Q: A tyrosine sits on one helix of the target, amid mostly nonpolar neighbours, and a nanobody is modelled against that patch. The target is a heavy-metal-associated domain-containing protein from a Kiritimatiellia bacterium.

Target: MMKFTPKTLIFMVSLIAASTGCYRNDTRTLVFDVPALRSQACSDSLQNAMKMIDGVQTVEADLAQGKLTVTFDGLKLGIKNVEYVILGAGFDVNGSPGVASAKAQLPPECR

Starting nanobody: QVQLQESGGGLVQAGGSLRLSCAASGNILSTGIVGWYRQAPGKEREFVAAIMVDDSPIYADSVKGRFTISRDNAKNTVYLQMNSLKPEDTAVYYCASINKGYWGQGTQVTVSS

This is the structural model for those sequences.
Amino acid sequence: MMKFTPKTLIFMVSLIAASTGCYRNDTRTLVFDVPALRSQACSDSLQNAMKMIDGVQTVEADLAQGKLTVTFDGLKLGIKNVEYVILGAGFDVNGSPGVASAKAQLPPECR
Amino acid sequence: QVQLQESGGGLVQAGGSLRLSCAASGNILSTGIVGWYRQAPGKEREFVAAIMVDDSPIYADSVKGRFTISRDNAKNTVYLQMNSLKPEDTAVYYCASINKGYWGQGTQVTVSS
């Protein structure tokens, strides 16, 4: 009974596993310099915007240094996309100015 | 205060097209990050597409190649062109100002087989 053995079933599972072994994952973690990121309110505002974008996995703020650490799926997002979310929220990032109209709507302590 | 208004939803046969519009007062959509999201009954709201401050788009994998997001800054309006619609695209579609956290009230899209 060659077509119905446990070894045939194991072989088919092994083929599936070999298929999945070709899957790529391009997870990236980068630190962004966000000088105005100095209070929990600023951090909450920026993290909420970041989490709305598909591909963002974790967002961690360092309020003492004004730095944002973002882990994201590099197959879905480029570094520029992440920067544009920060700029679009009104924050300066890595020396680039945030969008002025968005900055004007931030709490004063975040400008 | 929420001032986003979606329009363009409706009933369409599979393979058809719809164009959704998101309008707002002022310039809230012309200078920010705007996204489209959808929620089918009994499912979590999911990302569809977003347009960045430089007009570069991002798409969910499930809609890439079929949907196109665009912005008309003169009209303060963001569009979602939906082509080759499938029954699984049936949902309430919401536009959002991502940088402000504002949501529209949604427009129903129903795709029949």

How do they meet?

A: Every structure and binding effect here is computed, and none is measured. Numbering runs sequentially along each chain, without an antibody scheme. The tyrosine, target Y84, meets the binder's CDR2 loop. CDR1 touches target V85, G88 and S101, while CDR3 reaches target A49, M52 and A89. Binder framework residues Y37 and W103 also rest against target M52. Each mutant is built on and compared with the reference, the best design so far.

Q: What does I58E+I98V do?

A: Binder I58, in CDR2, touches target L77 and N81; I98, in CDR3, touches target A49, M52 and I53. Predicted affinity falls sharply. No reliable placement emerges, so new contacts are unknown. A charge beside leucine or a shorter CDR3 side chain could each be costly.

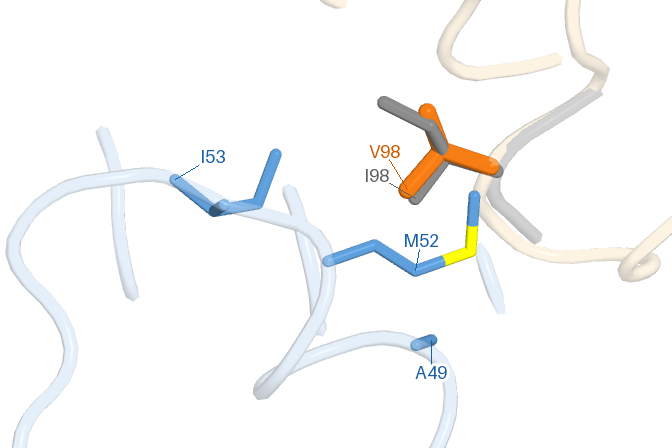
I98V laid onto the reference pose near target A49, M52 and I53, with the old side chain gray, the new one orange and target residues blue. In every panel, a dashed line is a polar contact in that particular model; the discussion ignores those that don't recur across predictions.

Q: And M52V+V53M?

A: In CDR2, binder M52 touches target V85, and V53 touches target Y84 and V99. This mutant is predicted to bind more tightly and becomes the reference. Both positions keep their partners, while V52 adds target Y84 and M53 adds target L87. Moving the long, flexible methionine along the loop probably covers the nonpolar patch better, though neither replacement is isolated.

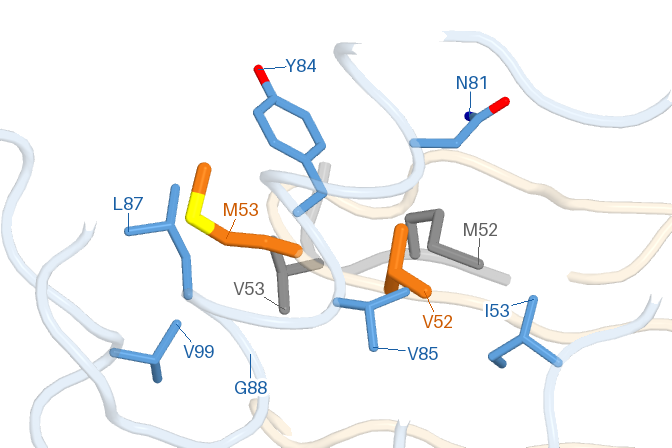
M52V+V53M with target Y84, V85, L87 and V99.

Q: What about I33L+N99K?

A: Binder I33, in CDR1, lies against target V85, G88 and A89, and N99, in CDR3, also meets A89. The pair is predicted to impair binding severely. The complex has no dependable arrangement, leaving both altered branching and added charge as possible causes.

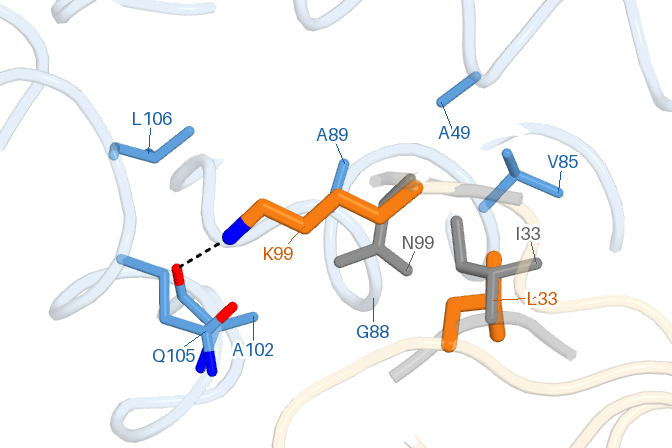
I33L+N99K with target V85, G88, A89 and Q105.

Q: How does P57T fare?

A: Binder P57, in CDR2, only grazes target N81. The mutant is predicted to bind more weakly. Threonine grazes the same residue, so contacts don't explain the result; proline's rigid ring may help shape the loop.

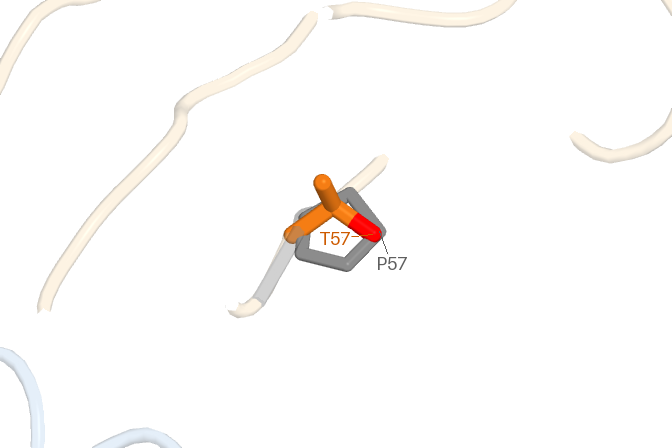
P57T, with no target residue near enough to draw.

Q: What happens with V52T+M53V?

A: Binder V52 touches target Y84 and V85, and M53 touches target Y84, L87 and V99. Predicted affinity falls. T52 keeps only target Y84, and V53 only target V99. Binder D54 gains a hydrogen bond to target Y84, apparently too little to offset the lost nonpolar packing.

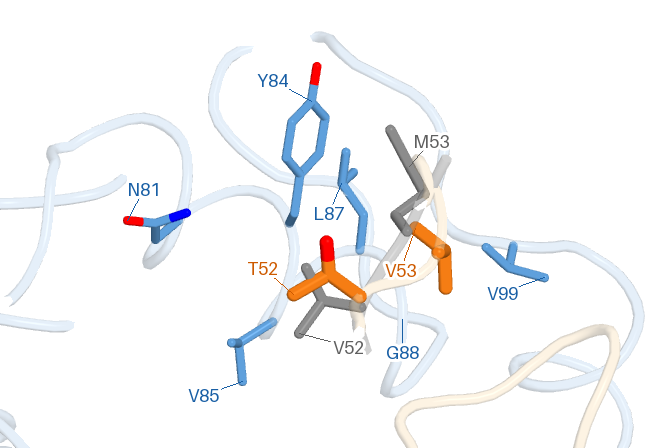
V52T+M53V with target Y84, V85, L87 and V99.

Q: And I33W+K100Q?

A: Binder I33 covers target V85, G88 and A89, while K100, in CDR3, brushes target Q105. This mutant is predicted to bind far worse. It finds no convincing position, perhaps because tryptophan is too bulky so near the helix, although K100Q may contribute.

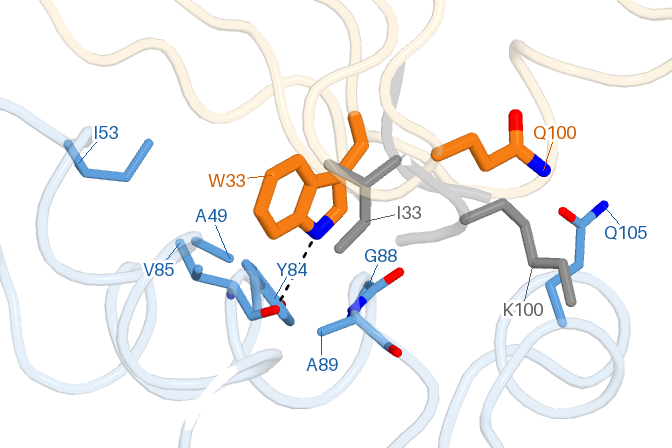
I33W+K100Q with target V85, G88, A89 and Q105.

Q: What does S56V do?

A: Binder S56, in CDR2, rests against target Y84. Predicted affinity rises greatly, making this the new reference. Valine meets the same tyrosine and adds no partners, while binder I58 loses target I53 and binder N99 loses target A89. Valine's methyl groups probably suit the aromatic ring better than serine's hydroxyl, which is costly to remove from water.

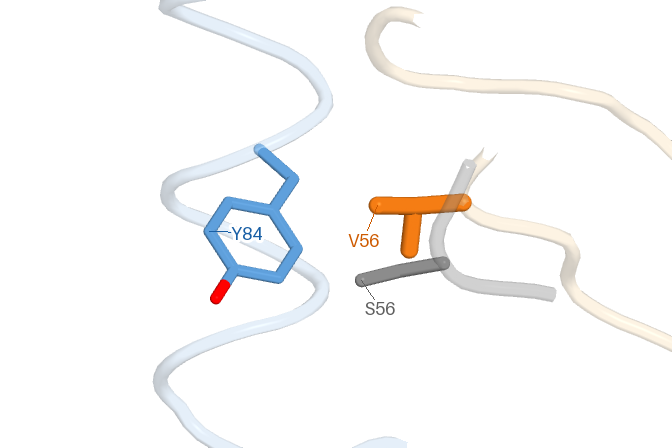
S56V beside target Y84.

Q: What about D54S+N99Y?

A: Binder D54, in CDR2, now just skims target V99, and N99 skims target S45, A49 and A89. The mutant is predicted to bind much more weakly. S54 has no lasting contact, whereas Y99 meets target S45, L46, A89, F91 and L106. Those added contacts leave the loss unexplained.

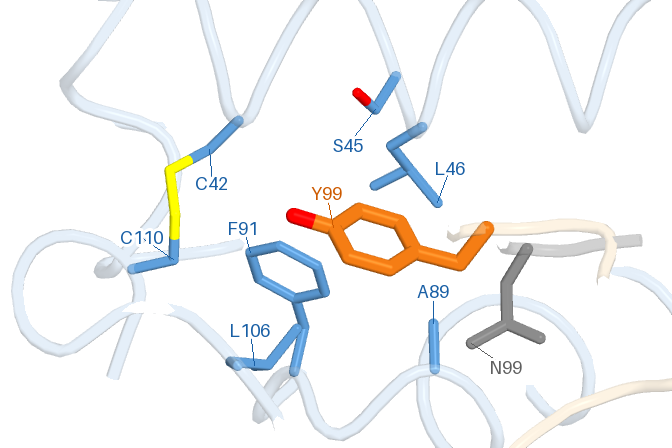
N99Y with target S45, L46, A89, F91 and L106.

Q: And I33E+V52A?

A: Binder I33 and V52 share target V85, and between them also cover target Y84, G88 and A89. A steep fall in affinity is predicted, with no trustworthy pose. Glutamate may bury an unpartnered charge, and alanine may leave a gap.

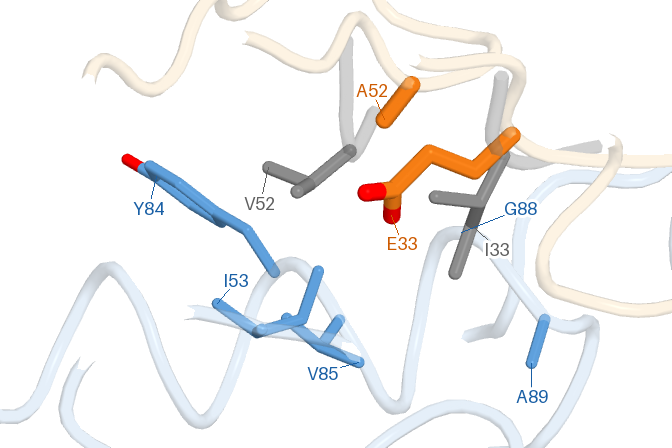
I33E+V52A laid onto the reference pose near target Y84, V85, G88 and A89.

Q: How does G32L fare?

A: Binder G32, in CDR1, lightly touches target G88 and A102. The replacement is predicted to impair binding greatly. Leucine finds no steady partner, and contacts shift elsewhere: binder I33 loses target A89 and binder V52 loses target V85, though CDR3 gains some packing. Glycine may permit a loop shape that leucine cannot adopt.

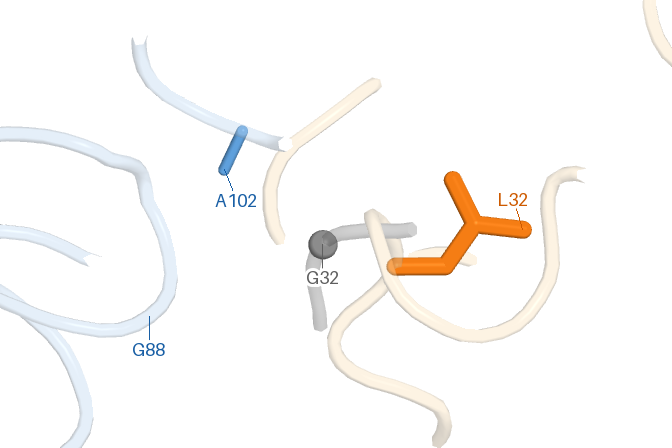
G32L with target G88 and A102.

Q: What happens with V52I?

A: Binder V52 sits against target Y84 and V85. Predicted affinity is essentially unchanged, so the reference keeps valine. Isoleucine holds both partners and adds target N81, but binder I58 loses target L77 and N81. Gains and losses plausibly cancel.

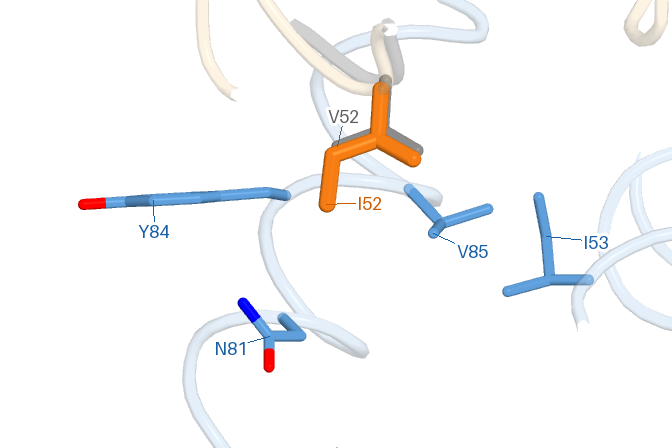
V52I with target N81, Y84 and V85.

Q: What about I33P+V52N?

A: Binder I33 touches target V85, G88 and A89, and V52 touches target Y84 and V85. The pair is predicted to bind far worse, and its placement is uncertain. Proline could distort the backbone, while asparagine puts a polar amide against a largely nonpolar surface.

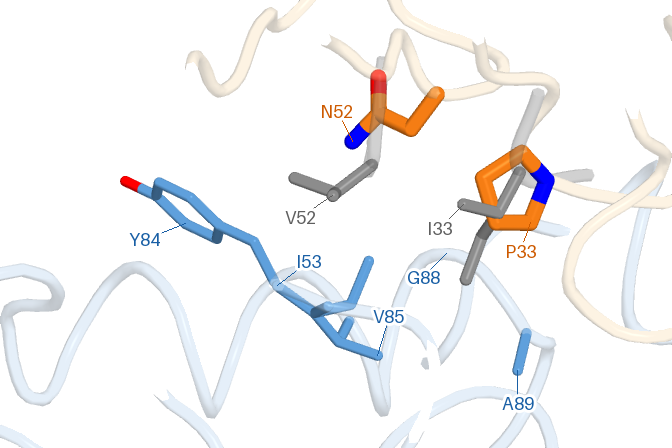
I33P+V52N laid onto the reference pose near target Y84, V85, G88 and A89.

Q: And I33N+V52L?

A: The same binder residues, I33 and V52, span target Y84, V85, G88 and A89. These replacements are predicted to improve binding, and both enter the reference. N33 hydrogen-bonds to the backbone of target V85 and touches G88; L52 retains target Y84 and V85. Hydrogen bonds also form from binder T31 to target S101 and from binder N99 to the backbone of target G88. A compact amide may suit the accessible backbone while leucine preserves packing, but their shares cannot be separated.

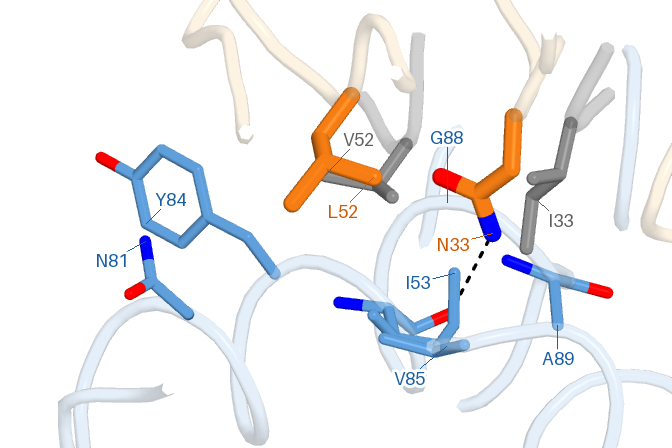
I33N+V52L with target Y84, V85 and G88.

Q: What does T31P+N33L do?

A: In CDR1, binder T31 hydrogen-bonds to target S101, and N33 to the backbone of target V85. Predicted affinity falls. P31 rests on target V99 and S101, and L33 on target V85, G88 and A89. Both hydrogen bonds disappear, as does binder N99's to target G88, and the new contacts probably fail to compensate.

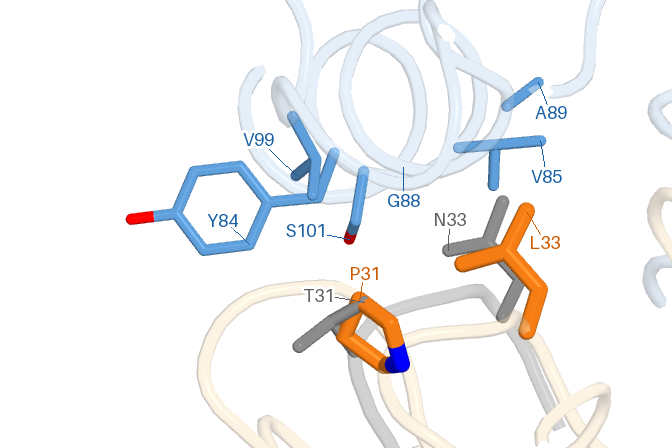
T31P+N33L with target V85, G88, A89, V99 and S101.

Q: How does I98R fare?

A: Binder I98 nestles among target A49, M52 and I53. The mutant is predicted to bind much more weakly. Arginine merely brushes target N48, A49 and M52, and binder W103 loses target M52. A long, charged side chain seems poorly matched to this hydrophobic patch.

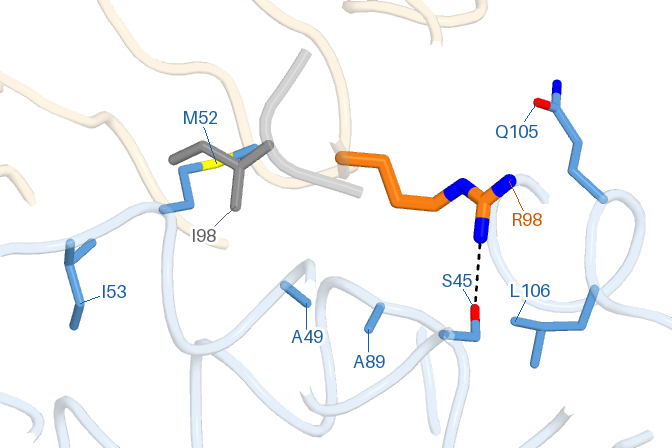
I98R with target A49, M52 and I53.

Q: And I98V+N99Y?

A: Binder I98 touches target A49, M52 and I53, while N99 touches target A89 and hydrogen-bonds to the backbone of target G88. Predicted affinity drops steeply. V98 keeps the same partners; Y99 meets target A89, A102 and Q105 but lacks the hydrogen bond. Both mutants containing Y99 fare badly in the predictions, which casts suspicion on it, though neither isolates it.

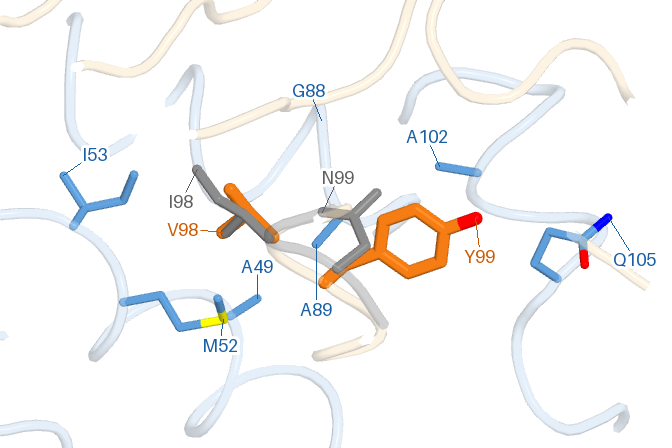
I98V+N99Y with target A49, M52, I53, A89, A102 and Q105.

Q: What about L52Y+I58M?

A: Binder L52 lies against target Y84 and V85, and I58 against target L77 and N81. Together the replacements are predicted to impair binding severely. No credible arrangement emerges. Tyrosine may crowd the helix, or methionine may fit less snugly than isoleucine.

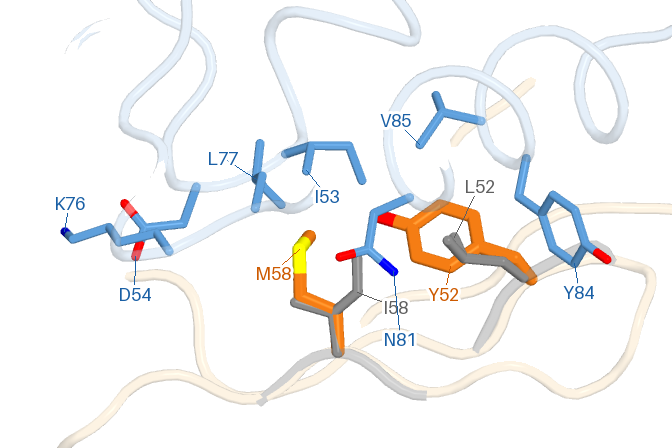
L52Y+I58M laid onto the reference pose near target L77, N81, Y84 and V85.

Q: What happens with T31I+V56F?

A: Binder T31 hydrogen-bonds to target S101, and V56 touches target Y84. This mutant is predicted to bind worse. F56 still meets the tyrosine, but I31 loses the hydrogen bond and scarcely reaches target G88. The missing hydroxyl is a plausible cause, as is phenylalanine's bulk.

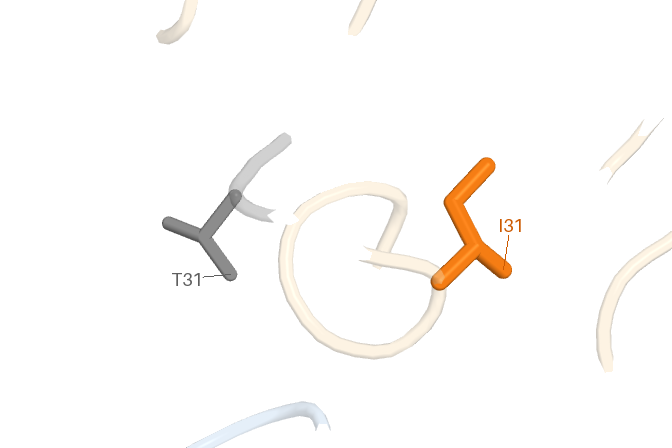
T31I, with the old binder laid onto the new pose and no target residue near enough to draw.

Q: And N33L+M53V?

A: Binder N33 bonds to the backbone of target V85 and touches G88; M53 covers target Y84, L87 and V99. Weaker binding is predicted. Both new side chains keep those neighbours, but the hydrogen bonds from binder positions 33 and 99 vanish, as in T31P+N33L. That loss may be responsible, though shortening M53 could also matter.

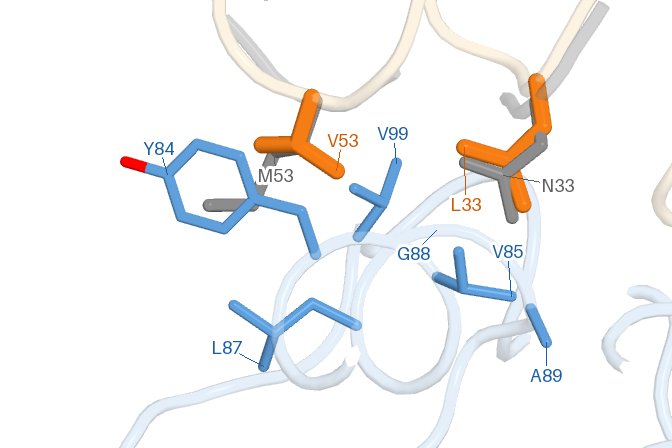
N33L+M53V with target Y84, V85, L87, G88 and V99.

Q: Which design is best overall?

A: The reference carrying I33N+M52L+V53M+S56V is predicted to bind far more tightly than the starting nanobody, and its interface is modelled with confidence.

Its sequence: QVQLQESGGGLVQAGGSLRLSCAASGNILSTGNVGWYRQAPGKEREFVAAILMDDVPIYADSVKGRFTISRDNAKNTVYLQMNSLKPEDTAVYYCASINKGYWGQGTQVTVSS

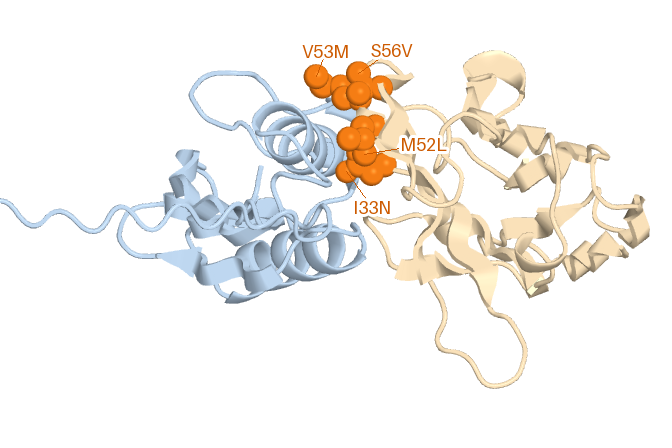
The whole final complex, with the target pale blue, the binder pale orange and side chains that differ from the start as orange spheres.

Q: So what does this target want from a binder?

A: The predictions favor moderately sized nonpolar side chains in CDR2, around target Y84, V85, L87 and V99. That means leucine, valine or isoleucine at binder position 52, methionine at 53 and valine at 56, the only gain traced to a single replacement. Binder I58 covers target L77 and N81, while binder I98, Y37 and W103 gather around target M52, and binder F47 rests on target D54.

They also favor small, neutral hydrogen-bonding side chains: binder T31 for target S101, and binder N33 and N99 for the backbone of target V85 and G88. That evidence comes from paired replacements, so it is less direct. Binder G32 and P57 appear worth keeping despite their slight contact.

The predictions disfavor arginine at binder position 98 and, with less certainty, charges at 33, 58 or 99 and large aromatic rings at 33, 52, 56 or 99. Touching more of the target does not by itself raise predicted affinity.